Side-chain changes in a minibinder against a DUF2383 domain-containing protein

Target, a DUF2383 domain-containing protein from Alteromonas lipolytica: MFIDLLRTGEKTYQQAAQQHANPQYKTAIFVLKNEKRHALRLLENQDYQQCDSPMADDDKHRLTALLERYKQPLALEDFIEIEQRLLSCLHGSLTRISPCALSLNLRKIAVRQQQCLEKLSLQQNGSGLL

Starting binder, 84 residues: VSVDKEEIEDVKLFKKFVKEFIKVLKKGGGGNKEAKKEFLEFAADFVRDLLETAEDEEEDEEDEEYREELIRLLKELLRLLRRA

Predicted starting complex, target first:
């Protein structure tokens, strides 16, 4: 589920960047795309095949809804909201998981995503350019 | 984490978008110039982080060519962002 969200997000951002005319929008979307790719590489380079998914049933419903939202035409502010919700689900799951290689990599992903979204949100609030 | 051909193509595409954005900024038709410059500084920080990661990673002989190309592209992109 979480890996599928990362892959779907990467593909969605690739398409959105190609279809939009505004170069600032394209640049911001591409940052989001590269964050998804970085997260995927971090998870795919580790052997977690024996680890269970960390997601609770409540998070599963929220993640399924996020997959459906990616399929809709969205503005940059909607993508930032989707990513903020994903990050919130990830933080919630990390409080329930015992320390392991998977949880360490998920914490790295969460920290990086938090920093990226903070910078993008400041640009969104301060500029109105996106 | 290995550099591959797809990552190089992604950085080339990102560079193209940044060039287009810088053209809009120089023409003055993009609204608030200060906010746009702040966004370019954010993009520069992002590229600097990518460059540090690429420079810190040591690769096998087979992957070193991709790593060197990525470093070259990221340095060029960072120069473009700082000149804006």
């Amino acid at each position: 589920m979480f890996i599928d969200l990362l892959r779907t997000g990467e593909k969605t951002y690739q398409q959105a960047a190609q279809q939009h005319a505004n170069p600032q929008y394209k640049t911001a979307i591409f940052v989001l795309k590269n964050e998804k790719r970085h997260a995927l590489r971090l998870l795919e380079n580790q052997d977690y095949q024996q680890c269970d998914s960390p997601m609770a049933d409540d998070d599963k419903h929220r993640l399924t809804a996020l997959l459906e939202r990616y399929k809709q035409p969205l503005a940059l502010e909607d993508f930032i909201e989707i990513e903020q919700r994903l990050l919130s689900c990830l933080h919630g799951s990390l409080t329930r998981i015992s320390p392991c290689a998977l949880s360490l990599n998920l914490r790295k992903i969460a920290v990086r995503q938090q920093q990226c979204l903070e910078k993008l949100s400041l640009q969104q609030n301060g500029s109105g350019l996106l | 984490v290995s550099v591959d051909k797809e990552e190089i193509e992604d950085v080339k595409l990102f560079k193209k978008f940044v060039k287009e954005f810088i053209k809009v900024l120089k023409k003055g038709g993009g609204g608030n110039k200060e906010a746009k410059k702040e966004f370019l500084e954010f993009a520069a920080d992002f590229v600097r982080d990518l460059l540090e990661t690429a420079e810190d990673e040591e690769e096998d002989e087979e992957d070193e060519e991709y790593r060197e190309e990525l470093i070259r592209l990221l340095k060029e992109l960072l120069r473009l962002l700082r000149r804006a």

The site was largely helical. Target residues P23, T27, A28, F30 and V31 offered nonpolar surface, with polar Q24, K33, N34, E35, R37 and R41 nearby and K119, L120 and Q123 further along the chain. The binder's first helix presented L13, F14, F17 and F21, its second presented F39, F42 and F46, and its D4, E7 and D10 formed salt bridges. All structures and binding outcomes here were computed predictions, and none was measured experimentally. Each candidate was made from, and compared with, the current lead, initially the starting binder.

The L13F/E20Y candidate ranked worse. Binder L13 had rested on target F30, and binder E20 on target P23. With aromatic rings at both positions, the complex could not be modelled reliably, and neither mutation could be singled out.

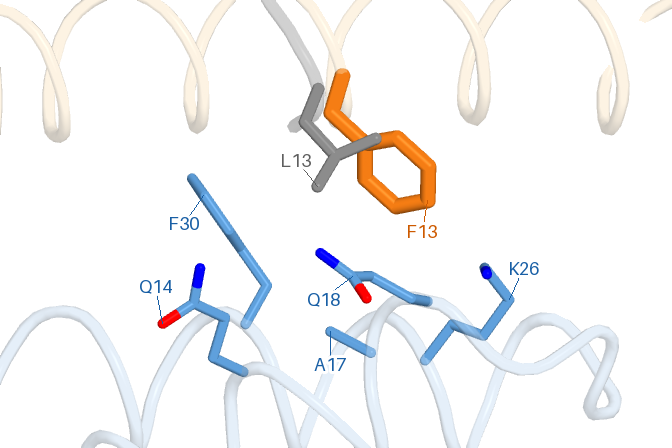
L13F beside target Q14, A17, Q18, K26 and F30, with the old side chain gray, the new one orange and target residues blue. The close-ups each come from a single predicted structure, whose polar contacts are dashed; the text follows the consensus of the predictions, so the two can differ.

L13I alone left the ranking essentially unchanged and was not kept. Isoleucine lost the leucine's steady contact with target F30, which suggested that this contact contributed little.

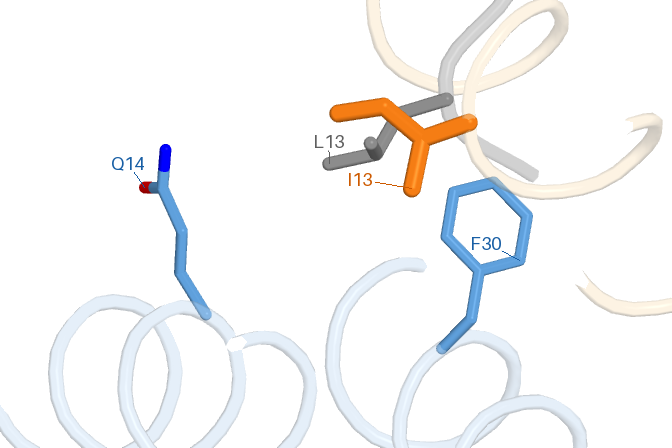
L13I with target Q14 and F30.

Predicted affinity was lower with F14L. The phenylalanine had lain against target T27, F30 and V31, whereas the mutant had no dependable binding geometry. Leucine is also hydrophobic, so the patch probably needed the ring's size or flat shape.

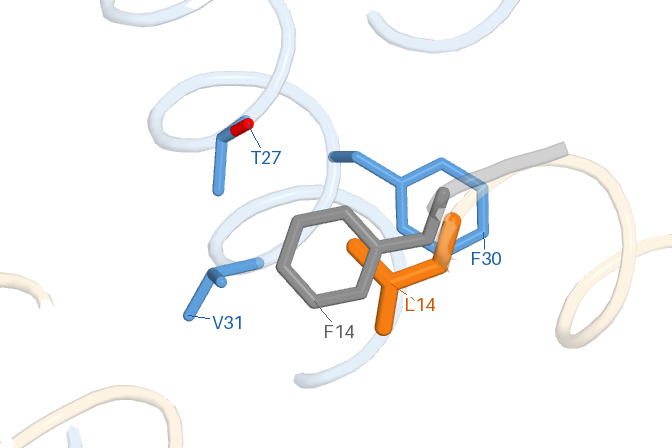
F14L near target T27, F30 and V31.

E6Y/F17L also ranked worse, with an uncertain placement on the target. Binder E6 had only grazed target R37, while binder F17 had covered target A17, K26 and F30. Loss of that ring was a plausible cause, although the tyrosine could have contributed.

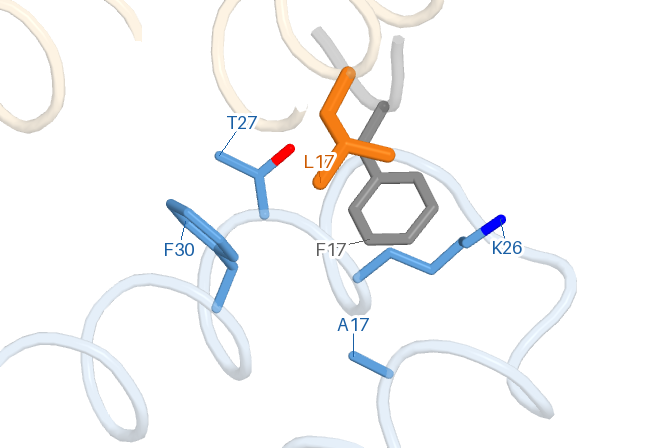
F17L with target A17, K26, T27 and F30.

F14I/G30K lowered predicted affinity and gave no reliable model of the complex. The binder's loop residue G30 had scarcely reached target L129. Its replacement may have mattered, but the result agreed with F14L in suggesting that a smaller aliphatic side chain could not stand in for the ring.

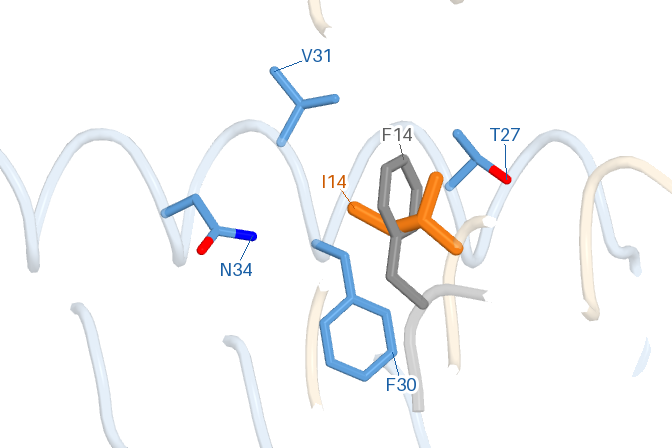
F14I beside target T27, F30, V31 and N34.

The E38N/F42S candidate ranked far worse, and its position on the target was unresolved. Binder E38 had made no consistent contact, but binder F42 had pressed against target V31 and K119. A small, polar serine would leave that surface uncovered, making it the likelier culprit.

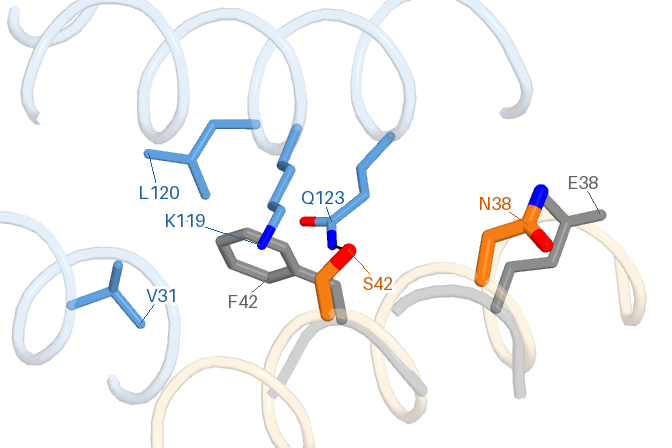
F42S and E38N with target V31, K119, L120 and Q123.

V1S/F39H ranked better and became the current lead. Binder F39 had packed against target T27, A28, L120 and Q123. Histidine instead lay against target Q24 and Q123 and hydrogen-bonded to T27 and Q123, so a ring with polar nitrogens appeared to suit this partly polar spot. The serine lost the valine's marginal contact with target N45, though its share of the gain was not tested separately. Elsewhere, binder F46 reached target F30, and binder D10 no longer sat near the like charge of target E10.

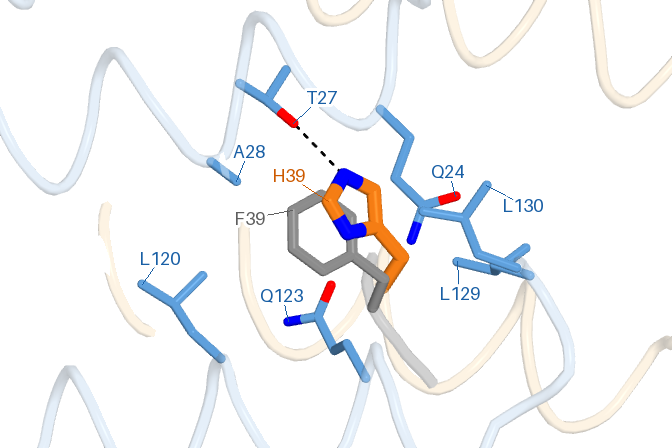
F39H among target Q24, T27, A28, L120, Q123, L129 and L130.

Predicted affinity rose again with D10N/A43L, which was carried forward. Asparagine gave up the aspartate's salt bridge to target K33 and only brushed target Q14, F30 and K33. Leucine reached target T27, with which the alanine had made no steady contact. Binder E7 gained a salt bridge to target R37, binder V24 met target P23, and binder H39 met target A28, while binder F46 left target F30. Added nonpolar packing and removal of an acid from the vicinity of target E10 were both possible explanations.

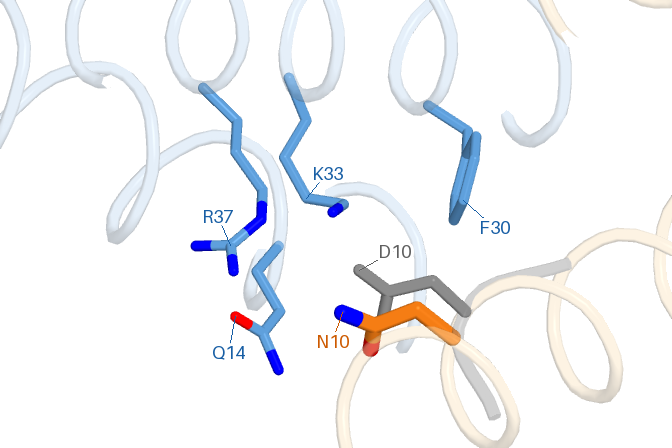
D10N with target Q14, F30, K33 and R37.

F17L/F21Y ranked far worse. Leucine kept contact with target K26 and F30 but lost the ring's reach to target A17 and Q18. Tyrosine retained target P23 and Q24 and added T27. Binder F14 lost target T27, binder E20 lost target P23, and binder H39 lost a hydrogen bond to the backbone of target Q24. New hydrogen bonds from binder N10 to target K33 and N34, and a salt bridge from binder E20 to target K26, evidently did not compensate. Both candidates containing F17L had thus fared poorly, although neither isolated it.

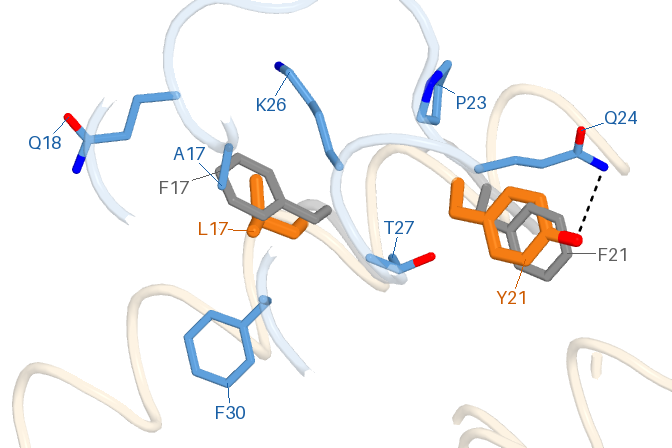
F17L and F21Y with target A17, Q18, P23, Q24, K26, T27 and F30.

N32F made no appreciable difference to the ranking and was set aside. Neither side chain at this binder loop position engaged the target consistently, so the added hydrophobic surface apparently went unused.

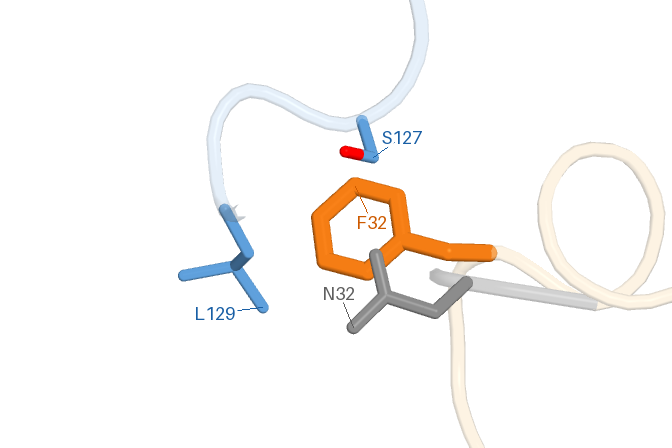
N32F near target S127 and L129.

Predicted affinity was much lower for G31N/H39V. Binder position 31 stayed off the target with either residue. Valine at 39 kept only a contact with target Q123, losing the histidine's packing on target Q24 and A28 and its hydrogen bonds to T27, Q123 and the Q24 backbone. A short, nonpolar side chain cannot make those bonds, which probably explained the drop, though a cost from replacing the loop glycine was not excluded.

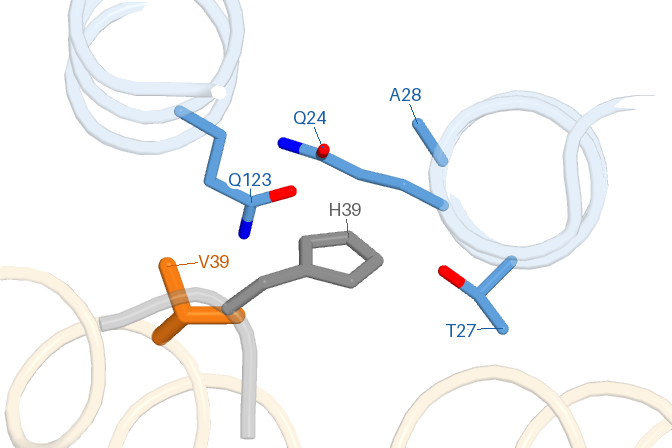
H39V with target Q24, T27, A28 and Q123.

H39Q/F46I likewise ranked far worse, and no trustworthy bound arrangement emerged. The mutations removed both the histidine's hydrogen-bonding ring and the phenylalanine that had lain on target V31 and N34. Glutamine can form hydrogen bonds but is more flexible, and isoleucine has no flat face; either could have been responsible.

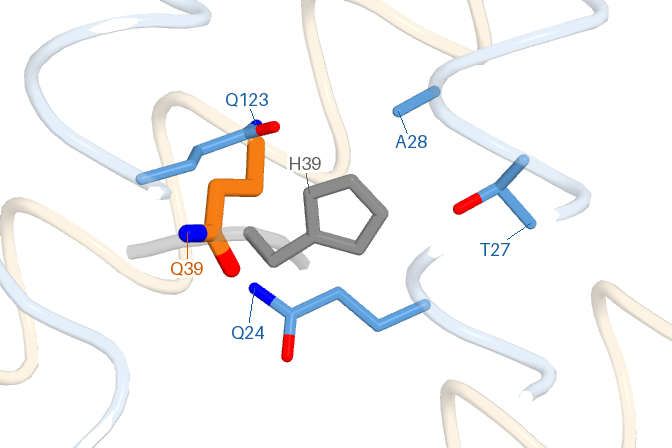
H39Q beside target Q24, T27, A28 and Q123.

E20D ranked level with the current lead, which was retained. The shorter acid still touched target P23, suggesting that length mattered little for this contact.

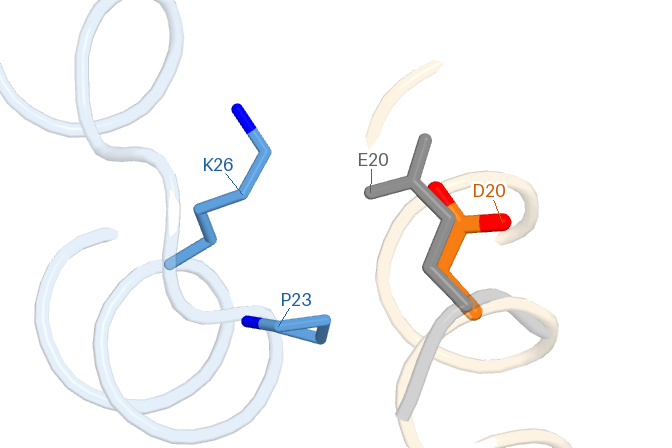
E20D with target P23 and K26.

S2G/E34R had no clear effect on predicted affinity and was not adopted. Binder position 2 hydrogen-bonded to target R41 through its backbone, which glycine could do as well. The charge reversal at binder position 34 involved no steady target contact before or after.

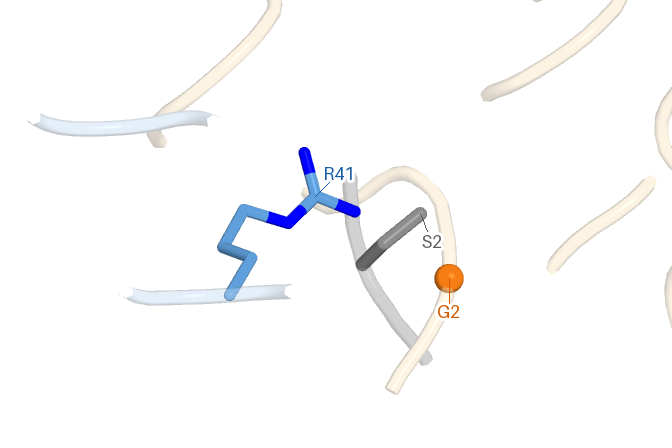
S2G next to target R41.

With F42Y, the candidate ranked worse. Tyrosine preserved the contacts with target V31 and K119 but lost the one with L120. The added hydroxyl may have fitted poorly near that leucine. Together with the serine result, this pointed to a need for a large, wholly nonpolar side chain.

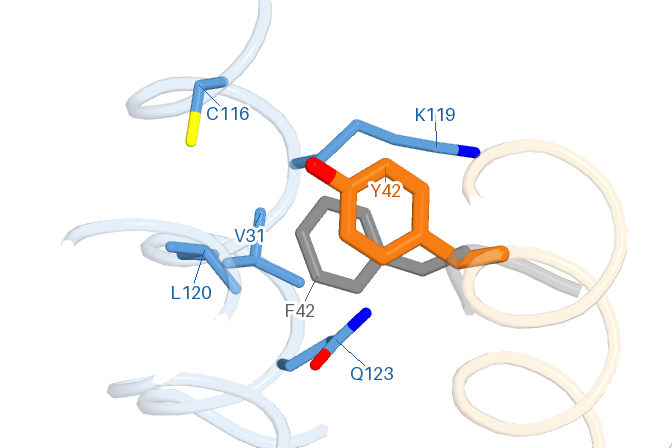
F42Y among target V31, C116, K119, L120 and Q123.

The ranking held about steady with E20Q, and the current lead stayed in place. Glutamine still lay on target P23, although binder H39 lost its packing against target Q123. A negative charge at binder position 20 therefore seemed unnecessary.

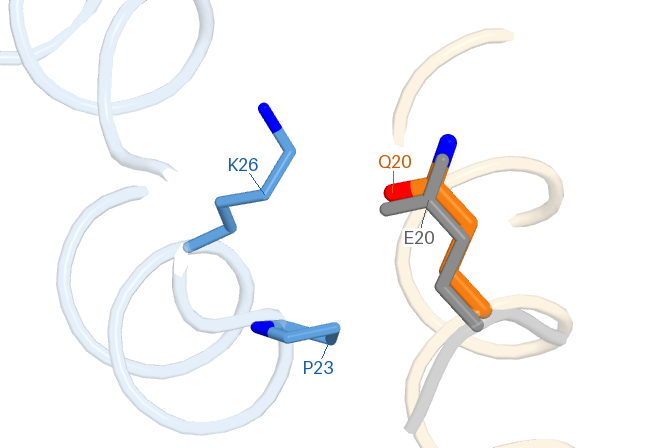
E20Q with target P23 and K26.

E7M gave about the same predicted affinity and was not carried forward. The glutamate's salt bridge to target R37 was exchanged for methionine packing against target R41. Either the two interactions were of similar value or neither counted for much.

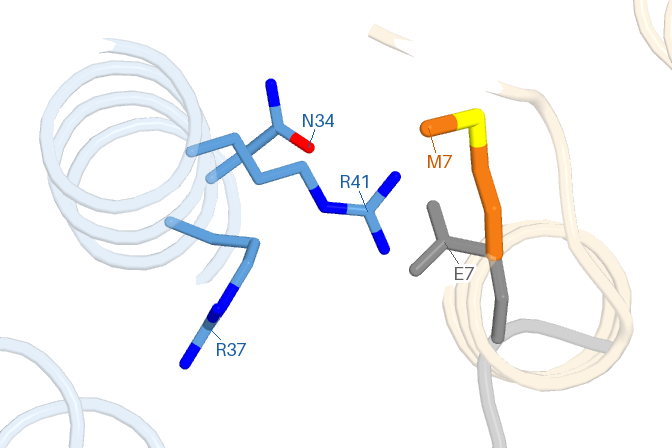
E7M near target N34, R37 and R41.

F46H ranked better and became the current lead. Phenylalanine had packed on target V31 and N34. Histidine kept V31, added packing on target E35, and hydrogen-bonded to both N34 and E35. Binder N10 also gained hydrogen bonds to target K33 and N34, and the backbone of binder S1 gained one to target E44, while binder L13 lost target Q18 and binder F14 lost target T27. This single mutation suggested that a polar ring suited the boundary between the valine and its polar neighbors.

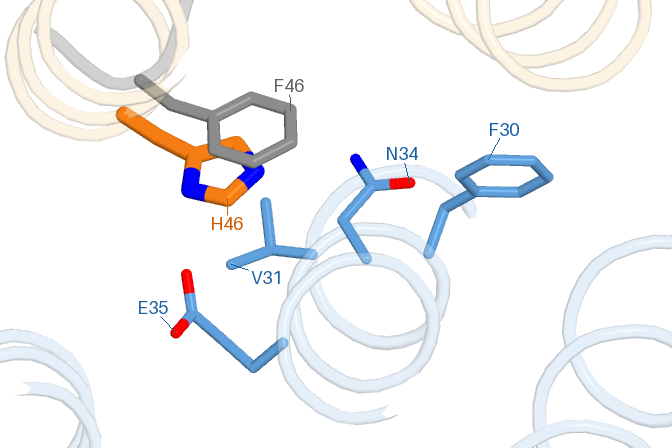
F46H with target F30, V31, N34 and E35.

The best design overall carried V1S/D10N/F39H/A43L/F46H. It ranked far better than the starting binder, and its interface was predicted with confidence.

Final binder: SSVDKEEIENVKLFKKFVKEFIKVLKKGGGGNKEAKKEHLEFLADHVRDLLETAEDEEEDEEDEEYREELIRLLKELLRLLRRA

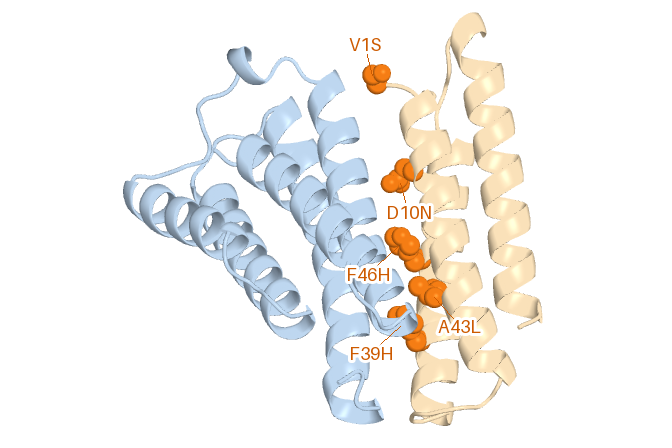
The final complex, with the target pale blue, the binder pale orange and side chains that differ from the start shown as orange spheres.

For this target, the predictions favored a nonpolar center bordered by hydrogen-bonding rings. Phenylalanine was preferred at binder position 14, over target F30 and V31, and at 42, against target V31, K119 and L120. It was probably also needed at 17, spanning target A17 to F30, while binder F21 on target P23 and Q24 was never varied alone. Histidine was favored at binder position 46, facing target N34 and E35, and apparently at 39, among target Q24, T27 and Q123. Binder N10, near target K33 and N34, and binder L43, on target T27, were supported as a pair. Binder positions 2, 7, 13, 20, 32 and 34 tolerated some substitutions without benefit. The predictions argued against shrinking the central rings, adding a hydroxyl at binder position 42, or replacing the histidine at 39 with valine or glutamine, although those last two changes were seen only alongside other mutations.